Q: How can a small protein grip a helical surface where oily side chains lie among charged and polar ones? The target is a DUF3791 domain-containing protein from Prevotellaceae, possibly just one domain of it.

Target sequence: MDKIRYINMCITQFGKAFGMPSDMSFNYLKEHKALDFIDECYAAEHLLSLDDAIHDMLIISRRNGGTI

Starting minibinder: DKKDRKKLKKILKIEFSDIPDPVVRKKLVKVAVKALLQMARYFDFSIEDFIDNAPVLAADFKDAYLDFIEEKEEDEEEEEEEEEEEEEEEEEA

This is the structural model for those sequences.
Amino acid sequence: MDKIRYINMCITQFGKAFGMPSDMSFNYLKEHKALDFIDECYAAEHLLSLDDAIHDMLIISRRNGGTI
Amino acid sequence: DKKDRKKLKKILKIEFSDIPDPVVRKKLVKVAVKALLQMARYFDFSIEDFIDNAPVLAADFKDAYLDFIEEKEEDEEEEEEEEEEEEEEEEEA
Repeated sequence: MDKIRYINMCITQFGKAFGMPSDMSFNYLKEHKALDFIDECYAAEHLLSLDDAIHDMLIISRRNGGTI
Repeated sequence: DKKDRKKLKKILKIEFSDIPDPVVRKKLVKVAVKALLQMARYFDFSIEDFIDNAPVLAADFKDAYLDFIEEKEEDEEEEEEEEEEEEEEEEEA
């Protein structure tokens, strides 16, 4: 239950931060392994601020080919 | 999939009913439905999970989309007709 809300928030707020509609944000994060990261590390990540989680998703994406 | 899409549209239309501009409201429903269906397939979430959380999820899409609107205005007009046909089918059931 809380995981679905958290993941949705991560996707939408990442898109907002970087100028993507949410469906594009989903694809970007999926293609660059950031969704796998959030899914696997949910226990730790959902305790962080949303800004920290967005930063982590950006870092993971960049390590995996992301251009933003 | 089509049944899930129609159910999500109906619920999101209610959640976005406070948006006065019908063009904005329709486009937001479209973006939100696409994103939620993608997430359900990828993470194996049920549609009931989304329905139980609809107000919270809708608020997130509204917040994100309102900032985005000023850049998407010209892309939206081409796809509205298909969405309206699907809505009518759901309402008659």

A: It has to cover the oily groups without stranding polar ones away from water or a partner. The starting design, our first incumbent, uses helices 2 and 3 and the loop between them. Each variant alters the incumbent, and its replacements are kept only if predicted binding improves. All structures and binding effects here come from a prediction model, not from laboratory measurement.

Q: What comes of changing the binder's Phe45 to Leu in the loop and Phe50 to Asn in helix 3?

A: Predicted binding is greatly reduced. Both rings rest on target Ile4, with Phe45 also reaching Ile7, and the variant cannot be placed reliably. Lost hydrophobic cover is a plausible cause, though neither replacement is isolated.

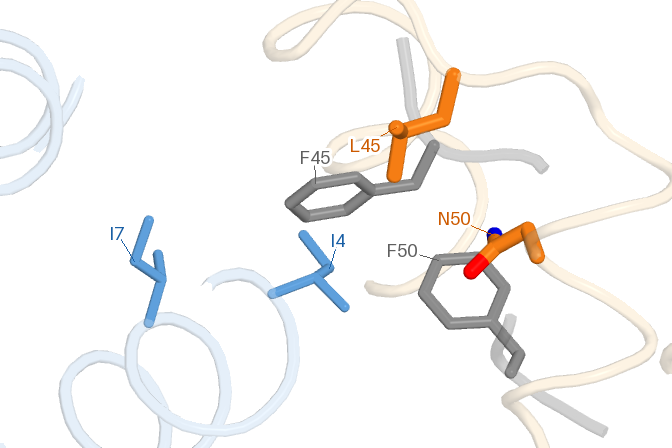
Phe45 to Leu and Phe50 to Asn, old side chains in gray and new in orange, with target Ile4 and Ile7 in blue. Here and below, any dashes link polar atoms that lie close in one sampled model; the text follows the consensus of the predictions, so the two can differ.

Q: And Phe43 to Leu in helix 2, with Leu57 to Ile in helix 3?

A: The pair reduces predicted binding. Leu43 keeps the ring's contacts with target Ile7 and Asp39 but misses Leu35, while Ile57 still meets target Asn8. Binder Tyr42 also loses target Phe26. Shorter reach at position 43 may contribute.

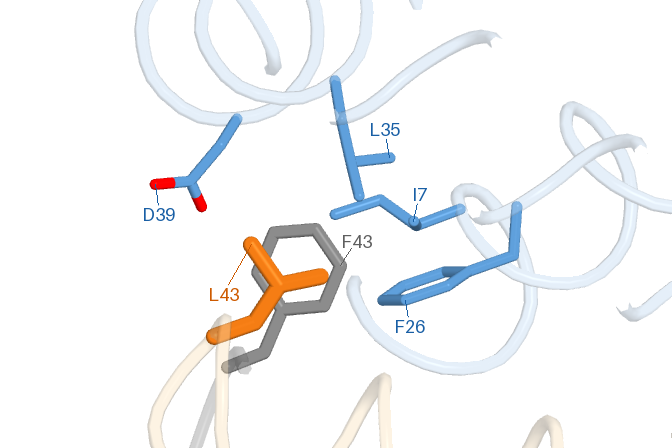
Phe43 to Leu beside target Ile7, Phe26, Leu35 and Asp39.

Q: How does Asp60 to Tyr in helix 3 fare?

A: Predicted binding is sharply reduced. Asp60 lies against target Thr12, and with tyrosine no dependable complex emerges. The ring may be too bulky there.

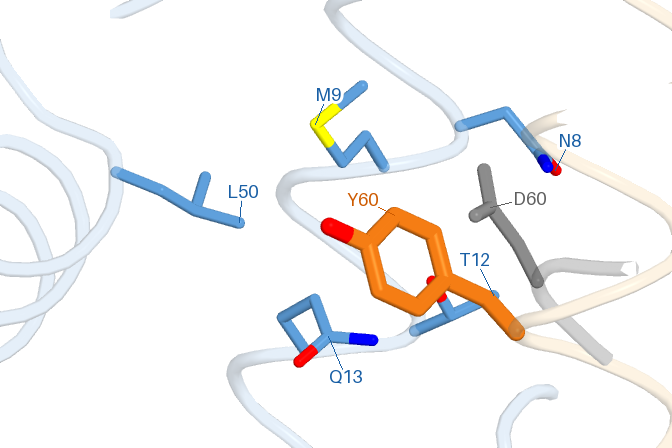
Asp60 to Tyr, overlaid on the incumbent's pose, near target Met9, Thr12 and Gln13.

Q: What about Asn53 to Met in the same helix?

A: Predicted binding is essentially unchanged, so Asn53 stays. Methionine keeps target Arg5 and adds Asp2 and Ile4. Elsewhere, a salt bridge forms between binder Asp60 and target Arg5 while one between binder Asp67 and target Lys16 disappears, so gains and losses may cancel.

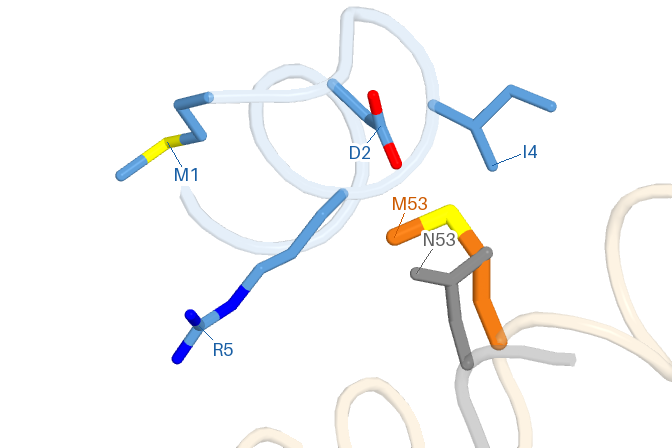
Asn53 to Met with target Asp2, Ile4 and Arg5.

Q: And Ala64 to Asp, further along?

A: That reduces predicted binding. Alanine's methyl group sits against target Thr12, whereas the variant's placement is uncertain. A larger, charged group may be costly to bury there.

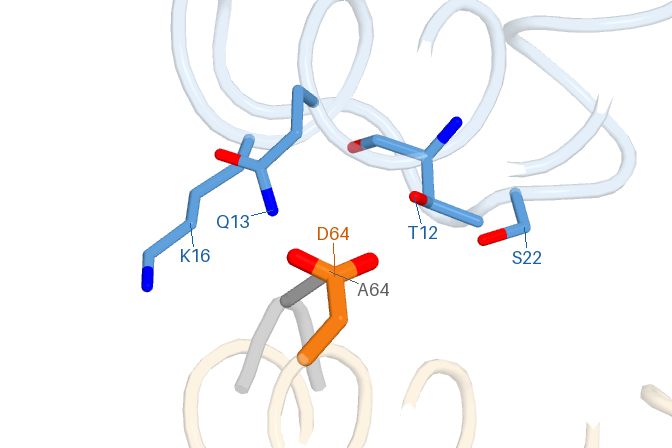
Ala64 to Asp near target Thr12, Gln13, Lys16 and Ser22.

Q: What do Phe43 to Trp and Phe50 to Trp do together?

A: Predicted binding is reduced. Trp43 keeps its predecessor's partners and adds target Phe26, but Trp50 gives up target Ile4, and binder Phe45 loses target Ile7. Extra contact at one position need not improve the whole interface.

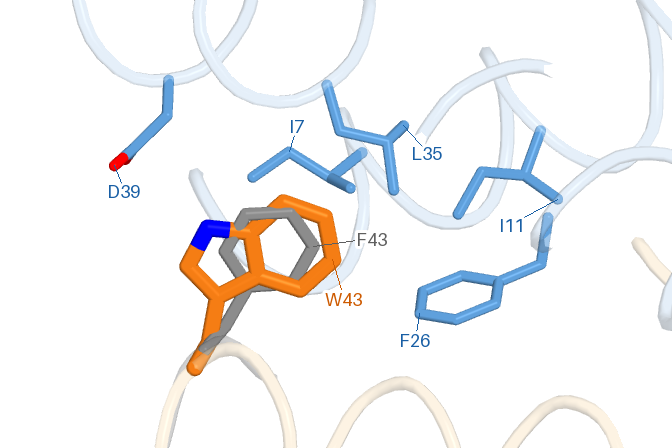
Phe43 to Trp among target Ile7, Phe26, Leu35 and Asp39.

Q: What happens with Leu57 to Gly?

A: A large reduction in predicted binding follows. Leucine lies against target Asn8, and without it no reliable arrangement appears. Glycine removes that packing and may also loosen helix 3.

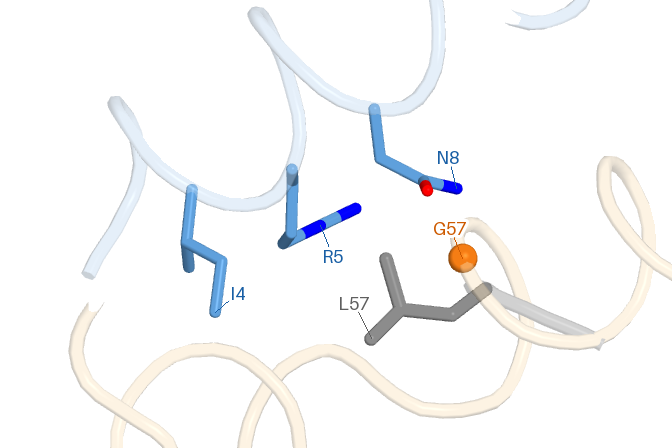
Leu57 to Gly, overlaid on the incumbent's pose, with target Ile4, Arg5 and Asn8.

Q: And Leu57 to Tyr with Asp63 to Ala, both in helix 3?

A: Predicted binding is greatly reduced, and the binder has no convincing placement. Alanine cannot reproduce Asp63's hydrogen bond to target Gln13 or salt bridge to Lys16, and tyrosine may crowd target Asn8. Either could be responsible.

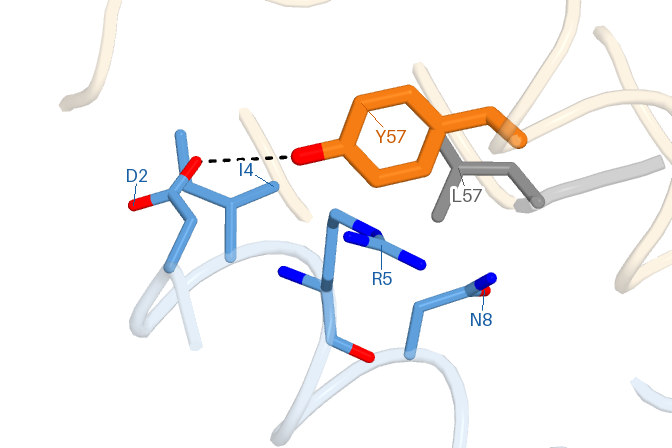
Leu57 to Tyr near target Ile4, Arg5 and Asn8.

Q: What about Leu36 to Phe in helix 2?

A: Predicted binding is improved, and Phe36 joins the incumbent. Both side chains only graze target Asn8, suggesting an indirect effect. Binder Leu57 gains contact with target Ile4 and a backbone hydrogen bond to Asn8, although binder Phe61 loses target Asn8 and Thr12.

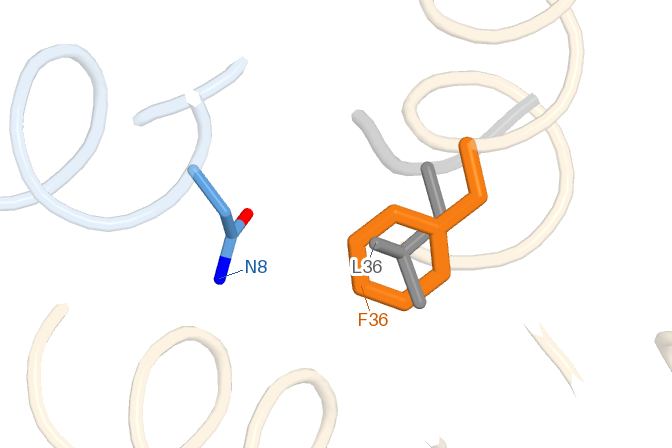
Leu36 to Phe with target Asn8.

Q: How does Ala54 to Lys in helix 3 fare?

A: It greatly reduces predicted binding in this incumbent. Ala54 has no persistent target partner, and the variant yields no trustworthy complex, so the contacts leave this unexplained.

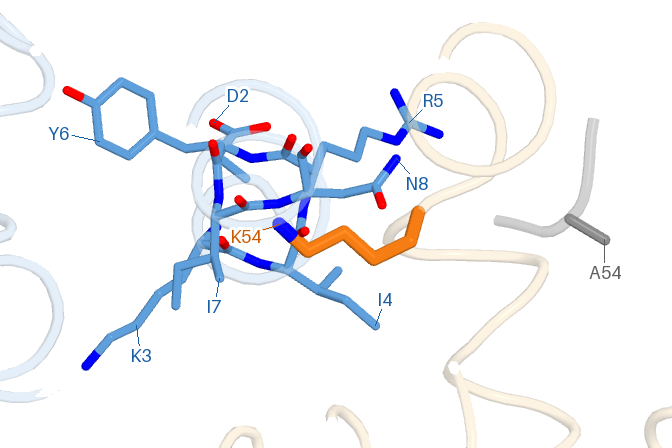
Ala54 to Lys, overlaid on the incumbent's pose, near target Ile4, Arg5 and Asn8.

Q: And Phe50 to Tyr with Leu57 to Pro?

A: Predicted binding is strongly reduced, with no clear docking arrangement. Phe50 covers target Ile4, while Leu57 now spans target Ile4, Arg5 and Asn8. Proline could distort helix 3, but its effect cannot be separated from tyrosine's.

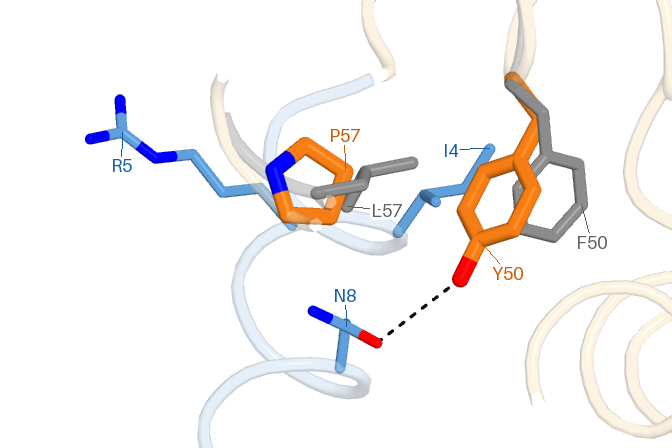
Leu57 to Pro and Phe50 to Tyr beside target Ile4, Arg5 and Asn8.

Q: What does Ala32 to Gln in helix 2 do?

A: It reduces predicted binding. Alanine makes no lasting target contact, and glutamine only brushes target Asn8. Binder Asp67 loses its packing against target Lys16, but other contacts appear, leaving the cause unclear.

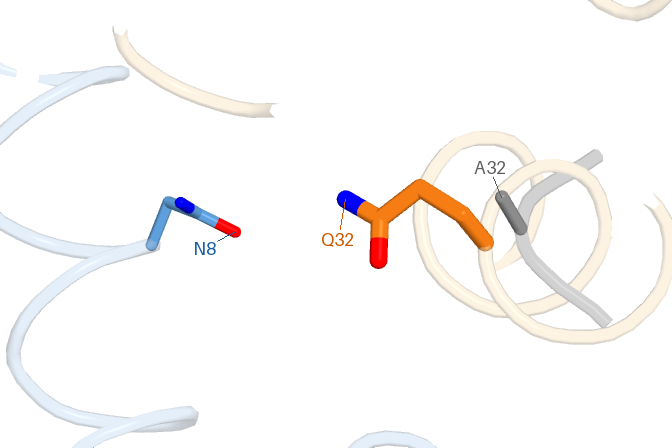
Ala32 to Gln near target Asn8.

Q: And Phe43 to Ile?

A: Predicted binding is reduced. Isoleucine retains target Ile7 but loses Leu35 and Asp39. As with leucine, hydrophobic character seems insufficient without the ring's reach.

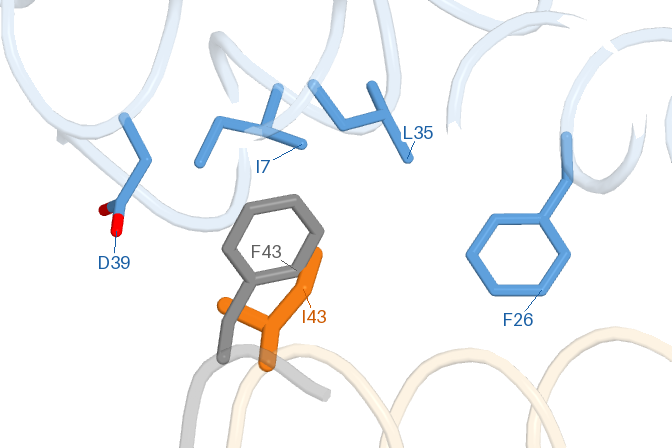
Phe43 to Ile with target Ile7, Phe26, Leu35 and Asp39.

Q: What comes of Phe50 to Leu with Leu57 to His?

A: Together they greatly reduce predicted binding. Both original residues touch target Ile4, and the variant cannot be positioned with confidence. A smaller side chain at 50 or a more polar one at 57 may cover that patch poorly.

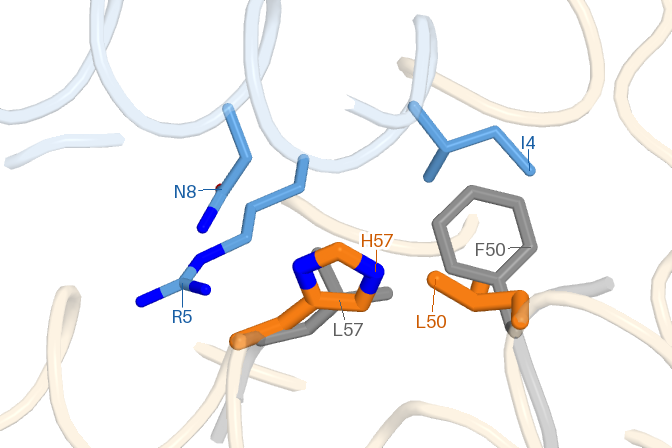
Leu57 to His and Phe50 to Leu near target Ile4, Arg5 and Asn8.

Q: What about Phe68 to Tyr in helix 3?

A: Predicted binding stays about level, so Phe68 remains. Tyrosine still lies on the target loop at Met20 and Pro21 but loses Gly19. Its hydroxyl brings no evident benefit.

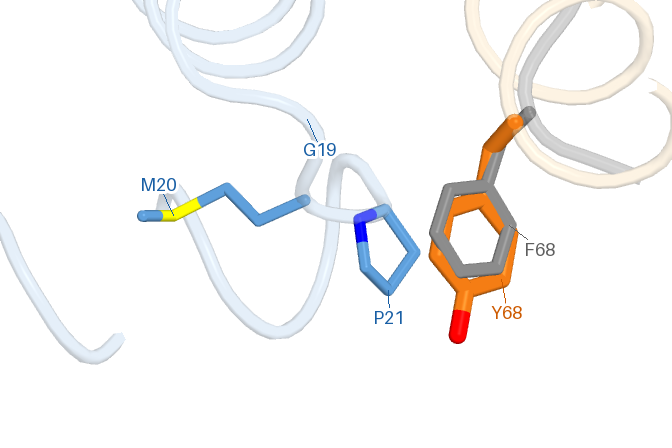
Phe68 to Tyr beside target Gly19, Met20 and Pro21.

Q: And Phe61 to Tyr in that helix?

A: This improves predicted binding, and Tyr61 is carried forward with Phe36. Either ring rests on target Ser22, so the contacts do not explain the gain, though a hydroxyl may suit these polar surroundings.

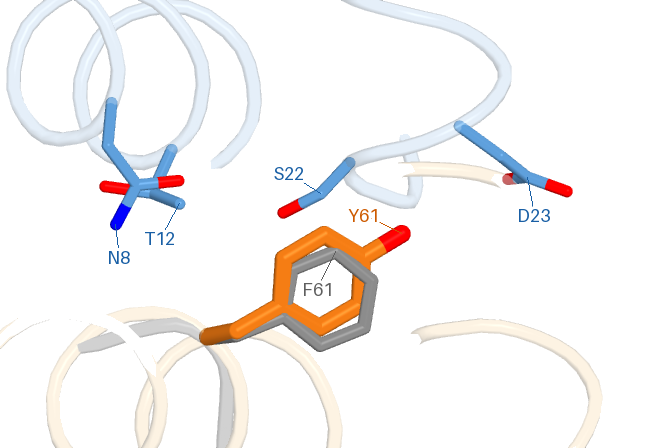
Phe61 to Tyr among target Asn8, Thr12, Ser22 and Asp23.

Q: How does Met39 to Phe in helix 2 fare?

A: Predicted binding is effectively unchanged, and the incumbent stands. The ring keeps target Asn8 and adds Ile4, Ile7, Ile11 and Phe26. However, binder Phe45 and Phe50 lose target Ile7 and Ile4 respectively, perhaps offsetting that gain.

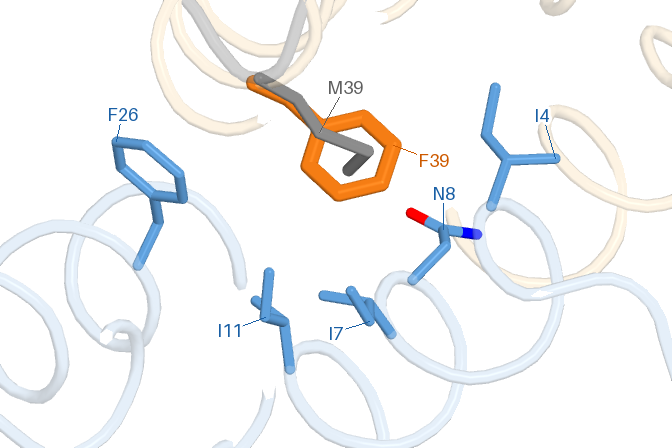
Met39 to Phe with target Ile4, Ile7, Asn8, Ile11 and Phe26.

Q: And Met39 to Ile with Ala54 to Lys?

A: Predicted binding is improved, and both are kept. Position 39 trades target Asn8 for Ile11 and Phe26, natural partners for an oily side chain, and binder Lys34 gains a salt bridge to target Asp23. Lys54 has no consistent target contact. Its earlier effect evidently depends on context, which now includes Ile39 and Tyr61, and neither new replacement can take sole credit.

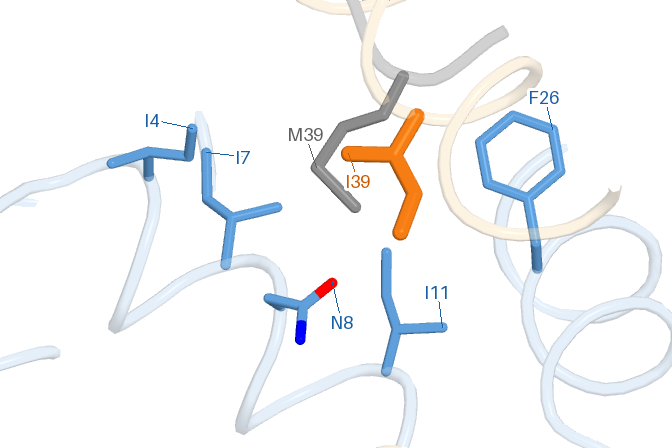
Met39 to Ile with target Ile4, Ile7, Asn8, Ile11 and Phe26.

Q: Which design is best overall?

A: The one combining Leu36 to Phe, Met39 to Ile, Ala54 to Lys and Phe61 to Tyr. Its predicted binding is greatly improved over the start, and its interface is modelled with confidence.

Final sequence: DKKDRKKLKKILKIEFSDIPDPVVRKKLVKVAVKAFLQIARYFDFSIEDFIDNKPVLAADYKDAYLDFIEEKEEDEEEEEEEEEEEEEEEEEA

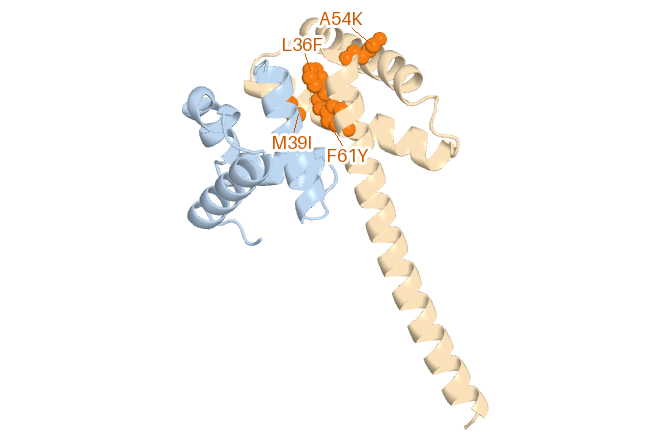
The final complex, with the target pale blue, the binder pale orange and side chains that differ from the start as orange spheres.

Q: What does this target want from a binder?

A: The predictions favor a hydrophobic centre: binder Ile39 against target Ile11 and Phe26, Phe43 spanning target Ile7, Leu35 and Asp39, and binder Phe36, Phe45 and Leu57 around target Ile4. At the edge, binder Phe68 covers the target loop.

They also favor polar partners around that centre. In the final model, binder Tyr42 and Tyr61 combine ring packing with hydrogen bonds to target Asp36 and Asn8 respectively. Binder Gln38 bonds to target Asn27, while binder Lys34 and Asp63 pair with the opposite charges of target Asp23 and Lys16.

In the binder, the predictions argue against smaller aliphatic residues at 43, glycine at 57, tyrosine at 60, aspartate at 64 and glutamine at 32. Every variant altering Phe50 or Leu57 has reduced predicted binding, though most carry a second replacement. Added bulk and extra contacts are not enough, particularly when neighbouring side chains lose their own hold.